# Minibinder variants against the replication initiator A N-terminal domain

The target was a replication initiator A N-terminal domain-containing protein from Eubacteriales.

Target sequence: MEETKTSNRSSFPYYYGCEGEQFSFYRIPKLLMTSEHFRKLSTDAKVLYGLMLDRMSLSMKNHWLDDQGRVYIFFPVEEVMQILHCKSEKATKLLAELDSKKGIGLIERVRQGQGKPSIIYIKNFAGKELG

Starting binder: QLRRRLGRGLDGIERFVYVFIPRSQRGARIARVIMRRMERELREEGFEVSFLLAGDFEEDDDEEDVSEEALERIFRRFVRKVNQ

Predicted structure:
């Protein structure tokens, strides 16, 4: 046993084809993880909401506002599937957890009709508790 | 060391959870190595920064051999995110 895998591996590091591209990297407010109000949301739903908050900041810079001045985003099921690497069933469940009709009410989805993407209004996660 | 590199980014660093979303099982193993390394180094500086690995990736006992160059590149991405 003259050769060890660790010794050879340490001497000649592997090529890592885009190790930084083997994952996406984001941050979300810690309050989503610690607040009792959100205890029943799945971890992936909390992550999804955080991603939507990030996109909302971009949408505000692009002036995506409805007739009442409310900020909206687009976040189709297919994009949830791609970003979280999940099937449509899970992506739909996560959206439902956040939804005003089926879930906690952190998002409101408005259908625009066939052929058009749904609009998502994001609710302020701190506003309900703080008034 | 880390304090100098993070600078003003240390203000409020503990108010966030930093999330890795892997593209594959291999990506998940790489992210775990990086997460453990970063958590350790930040703890040595007195910070309890929260990391999270998202998605439906099974935890396994296999570890990836991640080069120091790769770790440095990813740490720079973390620094940029902290200071954004």
């Amino acid at each position: 046993m003259e050769e060890t895998k660790t010794s050879n591996r340490s001497s000649f590091p592997y090529y890592y084809g885009c190790e930084g591209e083997q994952f996406s990297f984001y941050r979300i407010p810690k309050l989503l993880m610690t607040s009792e109000h959100f205890r029943k949301l799945s971890t992936d739903a909390k992550v999804l909401y955080g991603l939507m908050l990030d996109r909302m900041s971009l949408s505000m810079k692009n002036h995506w506002l409805d007739d009442q001045g409310r900020v909206y985003i687009f976040f189709p099921v297919e994009e949830v599937m791609q970003i979280l690497h999940c099937k449509s069933e899970k992506a739909t469940k996560l959206l439902a957890e956040l939804d005003s009709k089926k879930g906690i009410g952190l998002i409101e989805r408005v259908r625009q009709g066939q052929g058009k993407p749904s609009i998502i209004y994001i609710k302020n996660f701190a506003g309900k508790e703080l008034g | 060391q880390l304090r100098r590199r993070l600078g003003r980014g240390l203000d409020g660093i503990e108010r966030f959870v930093y999330v890795f979303i892997p593209r594959s099982q291999r990506g998940a193993r790489i992210a775990r190595v990086i997460m453990r390394r970063m958590e350790r180094e930040l703890r040595e500086e007195g910070f309890e920064v929260s990391f999270l690995l998202a998605g439906d990736f099974e935890e396994d006992d296999d570890e990836e051999d991640v080069s120091e160059e790769a770790l440095e590149r990813i740490f720079r991405r973390f620094v940029r995110k902290v200071n954004q």

All structures and effects described here were computed predictions, and binding was never measured.

## Round 1: valine 17 to alanine, phenylalanine 20 to isoleucine, aspartate 56 to alanine

These binder mutations left predicted affinity about the same. In the first strand, Ala17 kept its backbone hydrogen bond to target Ile28 but lost packing against Lys30 and Met33, while Ile20 still met target Phe23 and Phe25. Removing the loop's Asp56 ended both a repulsion from target Asp44 and a salt bridge to target Lys90, effects that may have cancelled.

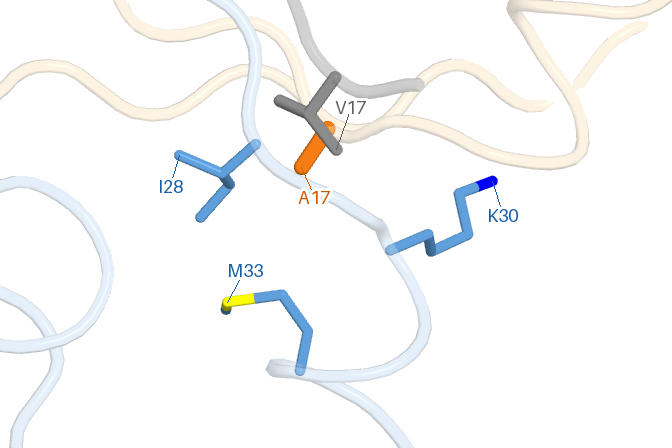
Valine 17 to alanine, with the old side chain gray, the new one orange, and target Ile28, Lys30 and Met33 blue. Each close-up shows one of several predicted models, with close polar atoms joined by dashes; the discussion ignores those that don't recur across predictions.

## Round 2: phenylalanine 57 to threonine, glutamate 63 to tyrosine, arginine 77 to histidine

The set was predicted to be neutral. Binder loop position 57 lost contact with target His85, and position 77, in the third helix, let go of target Gly20, suggesting that both contacts were dispensable. Neither residue at 63 engaged the target steadily.

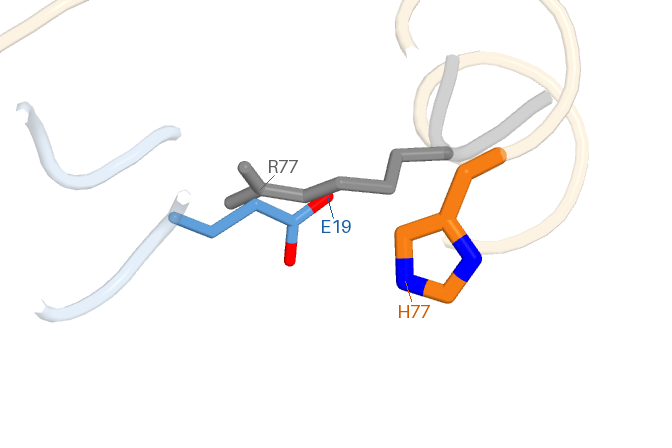
Arginine 77 to histidine near target Glu19, with the old binder overlaid on the new pose.

## Round 3: phenylalanine 16 to aspartate, tyrosine 18 to leucine, arginine 77 to isoleucine

The modelled interaction was essentially as strong as before. In the binder's first strand, Asp16 added a salt bridge to target Arg27, and Leu18 preserved packing against target Phe25 and Arg27. Ile77 only grazed target Gly20. The new charge pair brought no net advantage in this combination.

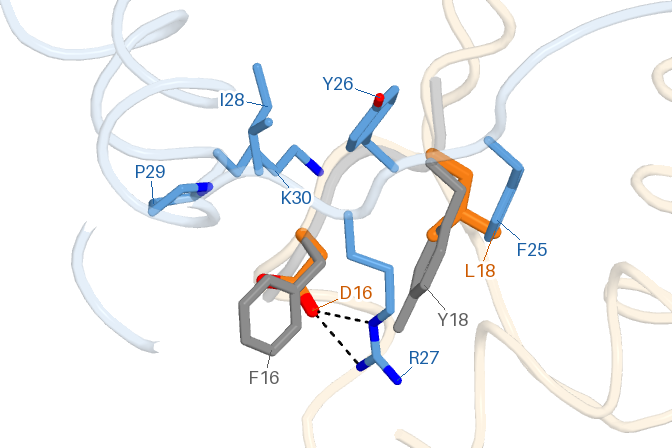
Phenylalanine 16 to aspartate and tyrosine 18 to leucine beside target Phe25 through Lys30.

## Round 4: proline 22 to lysine, isoleucine 30 to lysine, valine 66 to phenylalanine

Predicted affinity decreased sharply, and the binder could not be placed reliably. Its Pro22, just after the first strand, had made a backbone hydrogen bond to target His85. Ile30, in the second helix, had rested against target Glu19 and Gln22, while loop residue Val66 hardly reached the target. Losing proline's rigidity was one possible cause.

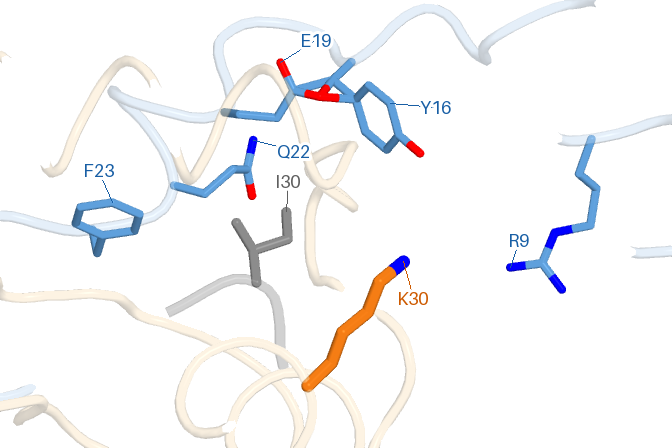
Isoleucine 30 to lysine, overlaid on the earlier pose near target Glu19, Gln22 and Phe23.

## Round 5: isoleucine 34 to leucine, isoleucine 74 to leucine

There was no appreciable predicted gain or loss. On the binder's helices, Leu34 drew back from target Phe23, while Leu74 stayed against that ring but lost target Glu19 and Gly20. Binder Ala31 also reached the ring, which may have kept it adequately covered.

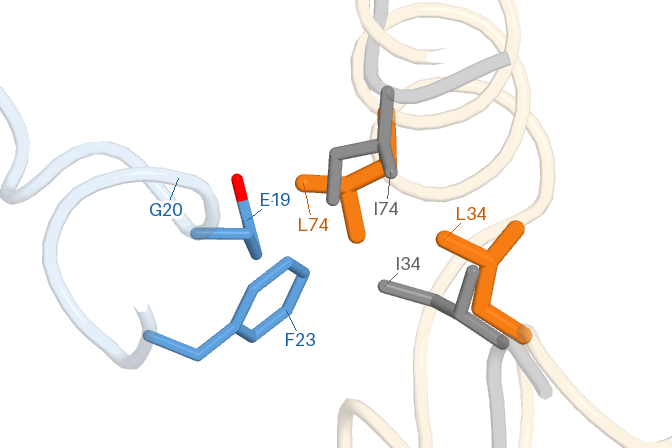
Isoleucines 34 and 74 to leucine, with target Glu19, Gly20 and Phe23.

## Round 6: glutamate 63 to glutamine, aspartate 65 to isoleucine, arginine 77 to asparagine

Predicted affinity held roughly level, so the starting binder remained the best design so far. None of the new residues made steady target contact. Hydrogen bonds from binder loop position 65 to target Tyr16 and from position 77 to target Gly20 disappeared, apparently at little cost.

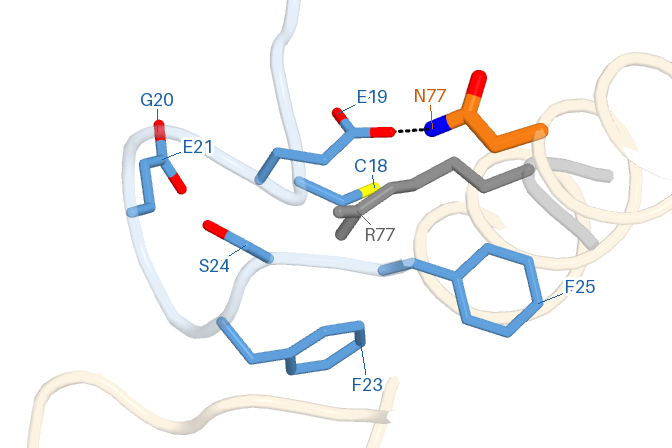
Arginine 77 to asparagine near target Gly20, Phe23 and Phe25.

## Round 7: phenylalanine 16 to tryptophan, lysine 81 to valine

Predicted affinity increased, and both mutations were carried forward. Binder Phe16 had lain against target Arg27 alone, whereas the larger tryptophan also covered Ile28 and Pro29. In the third helix, Val81 retained contact with target Phe25 and added packing and a backbone hydrogen bond to Arg27. Fuller coverage of this target strand probably helped, though neither mutation was tested alone.

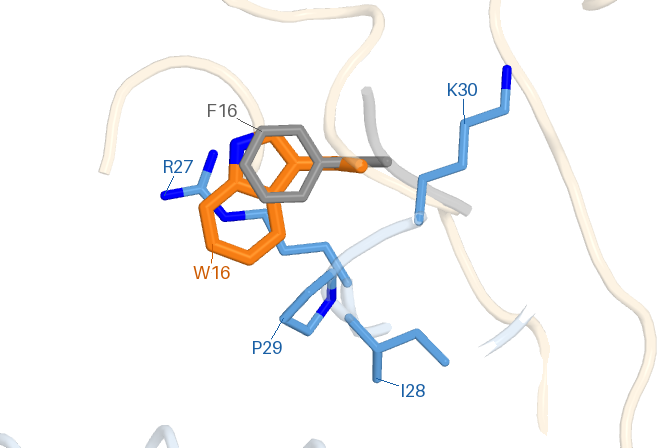
Phenylalanine 16 to tryptophan beside target Arg27 through Lys30.

## Round 8: glutamate 14 to glutamine, proline 22 to isoleucine, alanine 70 to lysine

Relative to the round 7 design, the predicted loss was large, with no dependable binding arrangement. Binder loop residues Glu14 and Pro22 had only brushed the target, and Ala70, in the third helix, had sat against target Glu19. A second loss involving Pro22 suggested a role in shaping its loop.

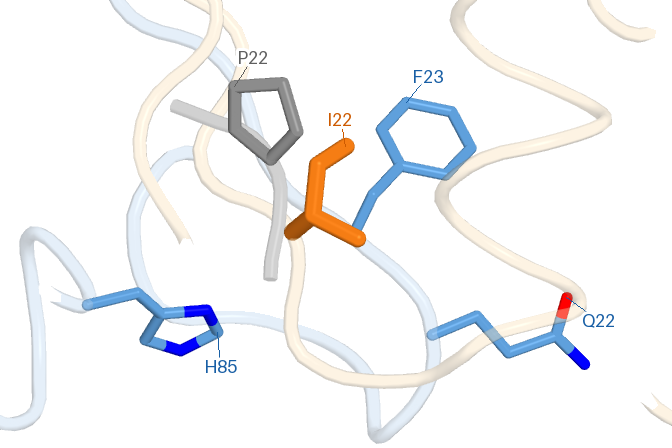
Proline 22 to isoleucine near target Gln22, Phe23 and His85.

## Round 9: valine 17 to isoleucine, valine 19 to isoleucine, isoleucine 21 to valine

Together these were predicted to be strongly deleterious, leaving the binder's position uncertain. The original residues had paired backbone to backbone with target Ile28, Tyr26 and Ser24, respectively, and Val19's side chain had fitted against target Ile28 and Val47. Each mutation added or removed just one carbon, implying a tight fit along this strand.

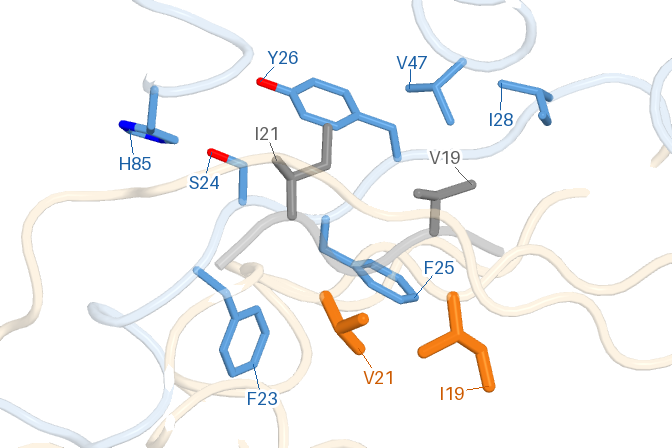
Valine 19 to isoleucine and isoleucine 21 to valine, overlaid on the earlier pose near target Tyr26, Ile28 and Val47.

## Round 10: valine 19 to leucine, phenylalanine 78 to tyrosine

The modelled interaction got much weaker, and no trustworthy complex emerged. Leucine may have crowded the space by target Ile28 and Val47. Alternatively, tyrosine's hydroxyl may have been unwelcome where Phe78, in the binder's third helix, had met target Phe25.

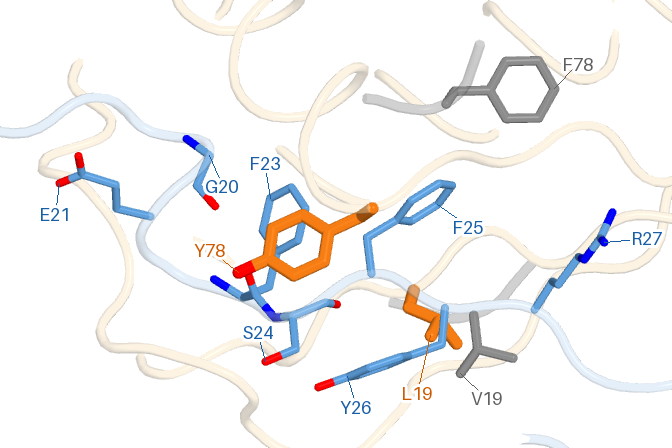
Valine 19 to leucine and phenylalanine 78 to tyrosine, overlaid on the earlier pose near target Phe25 and Tyr26.

## Round 11: valine 19 to isoleucine, glutamine 84 to methionine

Predicted affinity was far lower, again without a reliable placement. The binder's terminal Gln84 had bonded to target Arg27 through its backbone, which methionine could in principle also do. Suspicion therefore fell on enlarging Val19, the feature shared with the previous two rounds.

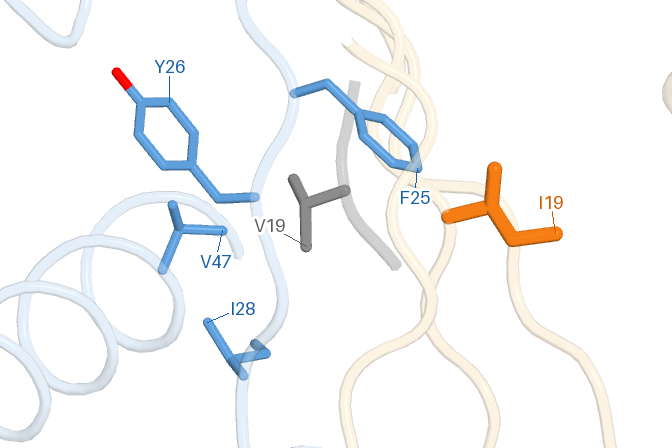
Valine 19 to isoleucine, overlaid on the earlier pose near target Tyr26, Ile28 and Val47.

## Round 12: glycine 27 to glutamine, alanine 54 to tyrosine, arginine 77 to alanine

This combination gave a predicted gain and became the best design so far. Binder loop residue Ala54 had scarcely reached the target, but tyrosine hydrogen-bonded to target Asp44 and lay against Val47 and Leu84. Gln27, in the second helix, bonded to the backbone of target Gln22 and contacted Phe23. Ala77 traded arginine's bond to target Gly20 for packing against Phe23 and Phe25. Any of the three could have contributed.

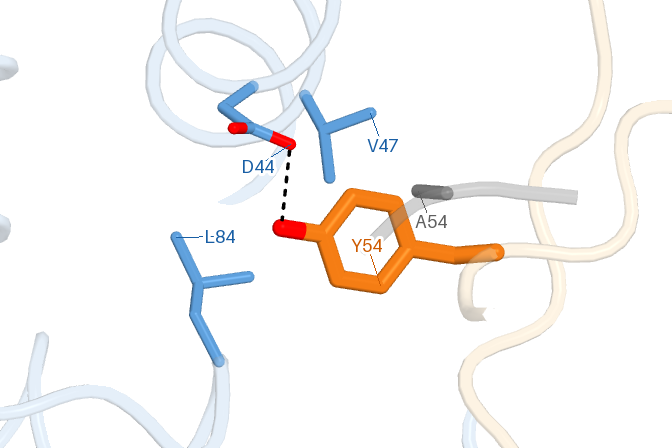
Alanine 54 to tyrosine, with target Asp44, Val47 and Leu84.

## Round 13: alanine 70 to glutamate, isoleucine 74 to arginine

Compared with the round 12 design, predicted affinity decreased steeply, and the binder shifted. Its position 70 had no steady target contact before or after. Ile74 had covered target Phe23 and Phe25, but arginine kept only Phe25, and its charge probably suited this nonpolar patch poorly.

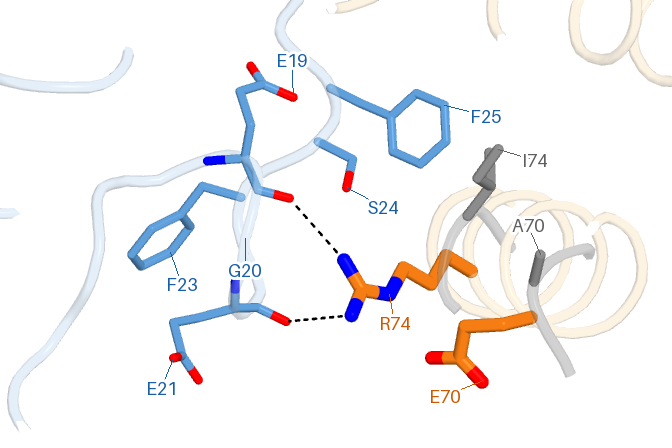
Alanine 70 to glutamate and isoleucine 74 to arginine near target Glu19, Phe23 and Phe25.

## Round 14: glutamate 14 to tyrosine, phenylalanine 78 to tyrosine

A large predicted loss followed. Binder Tyr14 reached target Phe125 and Tyr78 still touched target Phe25, but the pose moved, taking binder Ile74, Ala77 and Val81 off Phe25. As in round 10, the added hydroxyl at 78 was a plausible cause.

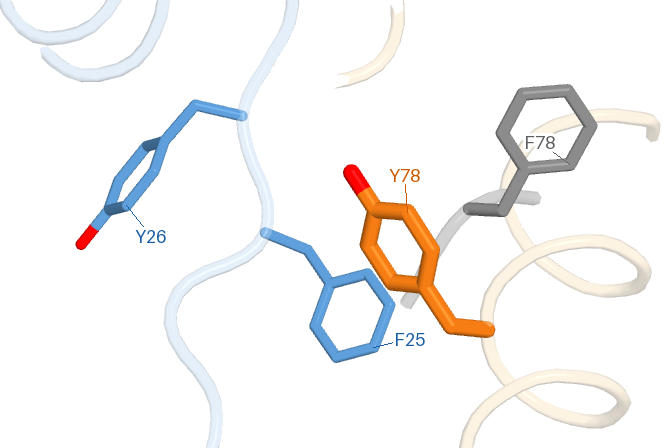
Phenylalanine 78 to tyrosine beside target Phe25 and Tyr26.

## Round 15: isoleucine 74 to arginine, glutamine 84 to glutamate

The pair was predicted to be highly deleterious. Binder Arg74 made only glancing contacts, and Ala77 lost target Phe25. Glu84 kept its backbone bond to target Arg27 but brought a negative charge near target Asp54. Both poorer packing and repulsion may have mattered.

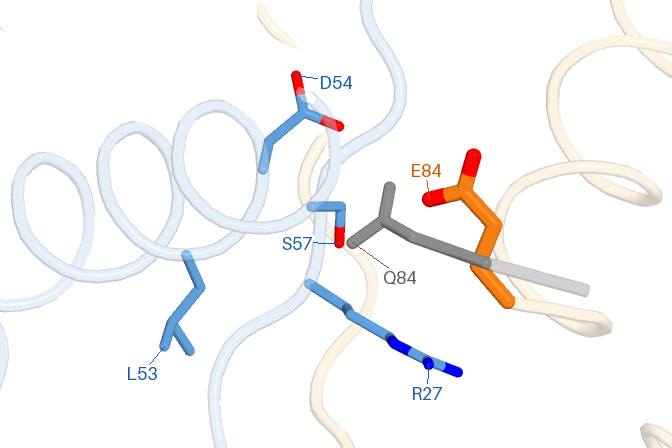
Glutamine 84 to glutamate near target Arg27, Asp54 and Ser57.

## Round 16: methionine 35 to leucine, phenylalanine 78 to aspartate

The modelled interaction became far weaker. Leu35, in the binder's second helix, preserved contact with target Phe25, whereas Asp78 left that ring for target Glu21 and the backbone of Phe23. The binder shifted, breaking the backbone bond between its Ile21 and target Ser24. Replacing an aromatic ring with a charge was the likelier cause.

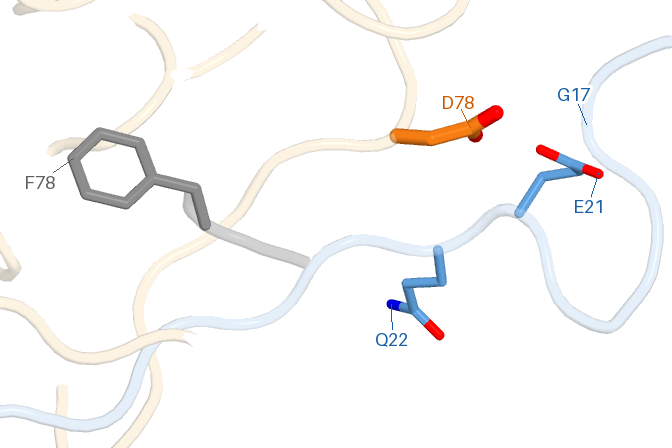
Phenylalanine 78 to aspartate near target Gly17, Glu21 and Gln22, with the old binder overlaid on the new pose.

## Round 17: tyrosine 18 to leucine, arginine 73 to methionine

Predicted affinity was lower. Binder Leu18 lost target Phe25, and Met73, in the third helix, could not reproduce arginine's hydrogen bonds to the backbone of target Cys18 and Glu19. Leu18 had been tolerated in round 3, which pointed toward position 73, although the surrounding sequence differed.

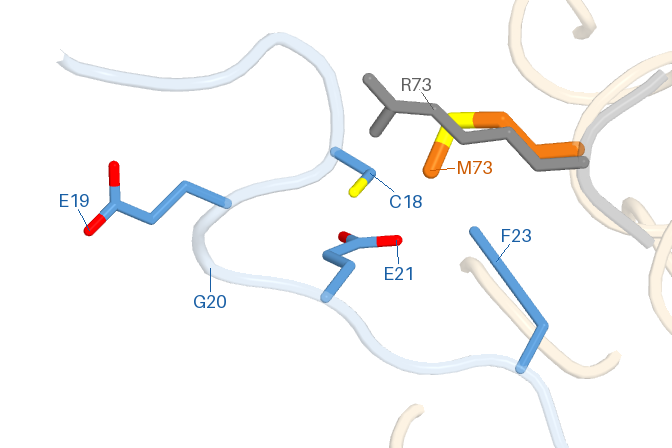
Arginine 73 to methionine near target Cys18, Glu19 and Phe23.

## What the predictions favored

The round 12 design ranked best overall, with far higher predicted affinity than the start. It carried the new residues Trp16, Gln27, Tyr54, Ala77 and Val81.

Final binder: QLRRRLGRGLDGIERWVYVFIPRSQRQARIARVIMRRMERELREEGFEVSFLLYGDFEEDDDEEDVSEEALERIFRAFVRVVNQ

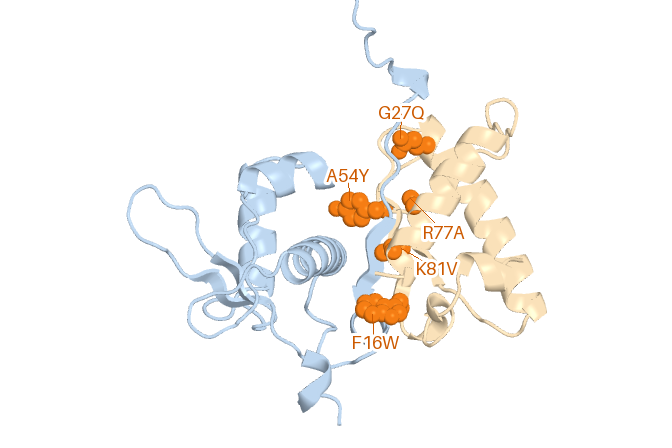
The final complex, with the target pale blue, the binder pale orange and side chains differing from the start as orange spheres.

Because mutations always came in groups, preferences at single positions remained inferences. The predictions favored a binder strand paired with target Ser24, Tyr26 and Ile28, bearing a broad aromatic at 16, valine at 19 and isoleucine at 21, followed by proline at 22. They also favored nonpolar cover over target Phe23 and Phe25, supplied by an aliphatic residue at binder position 74, alanine at 77, phenylalanine at 78 and valine at 81. Around this core, they favored side chains that both packed and hydrogen-bonded, as binder Gln27, Tyr54 and Arg73 did.

The predictions argued against enlarging binder Val19, replacing Pro22, putting a charge at 74 or 78, adding a hydroxyl at 78, or placing an acid beside target Asp54.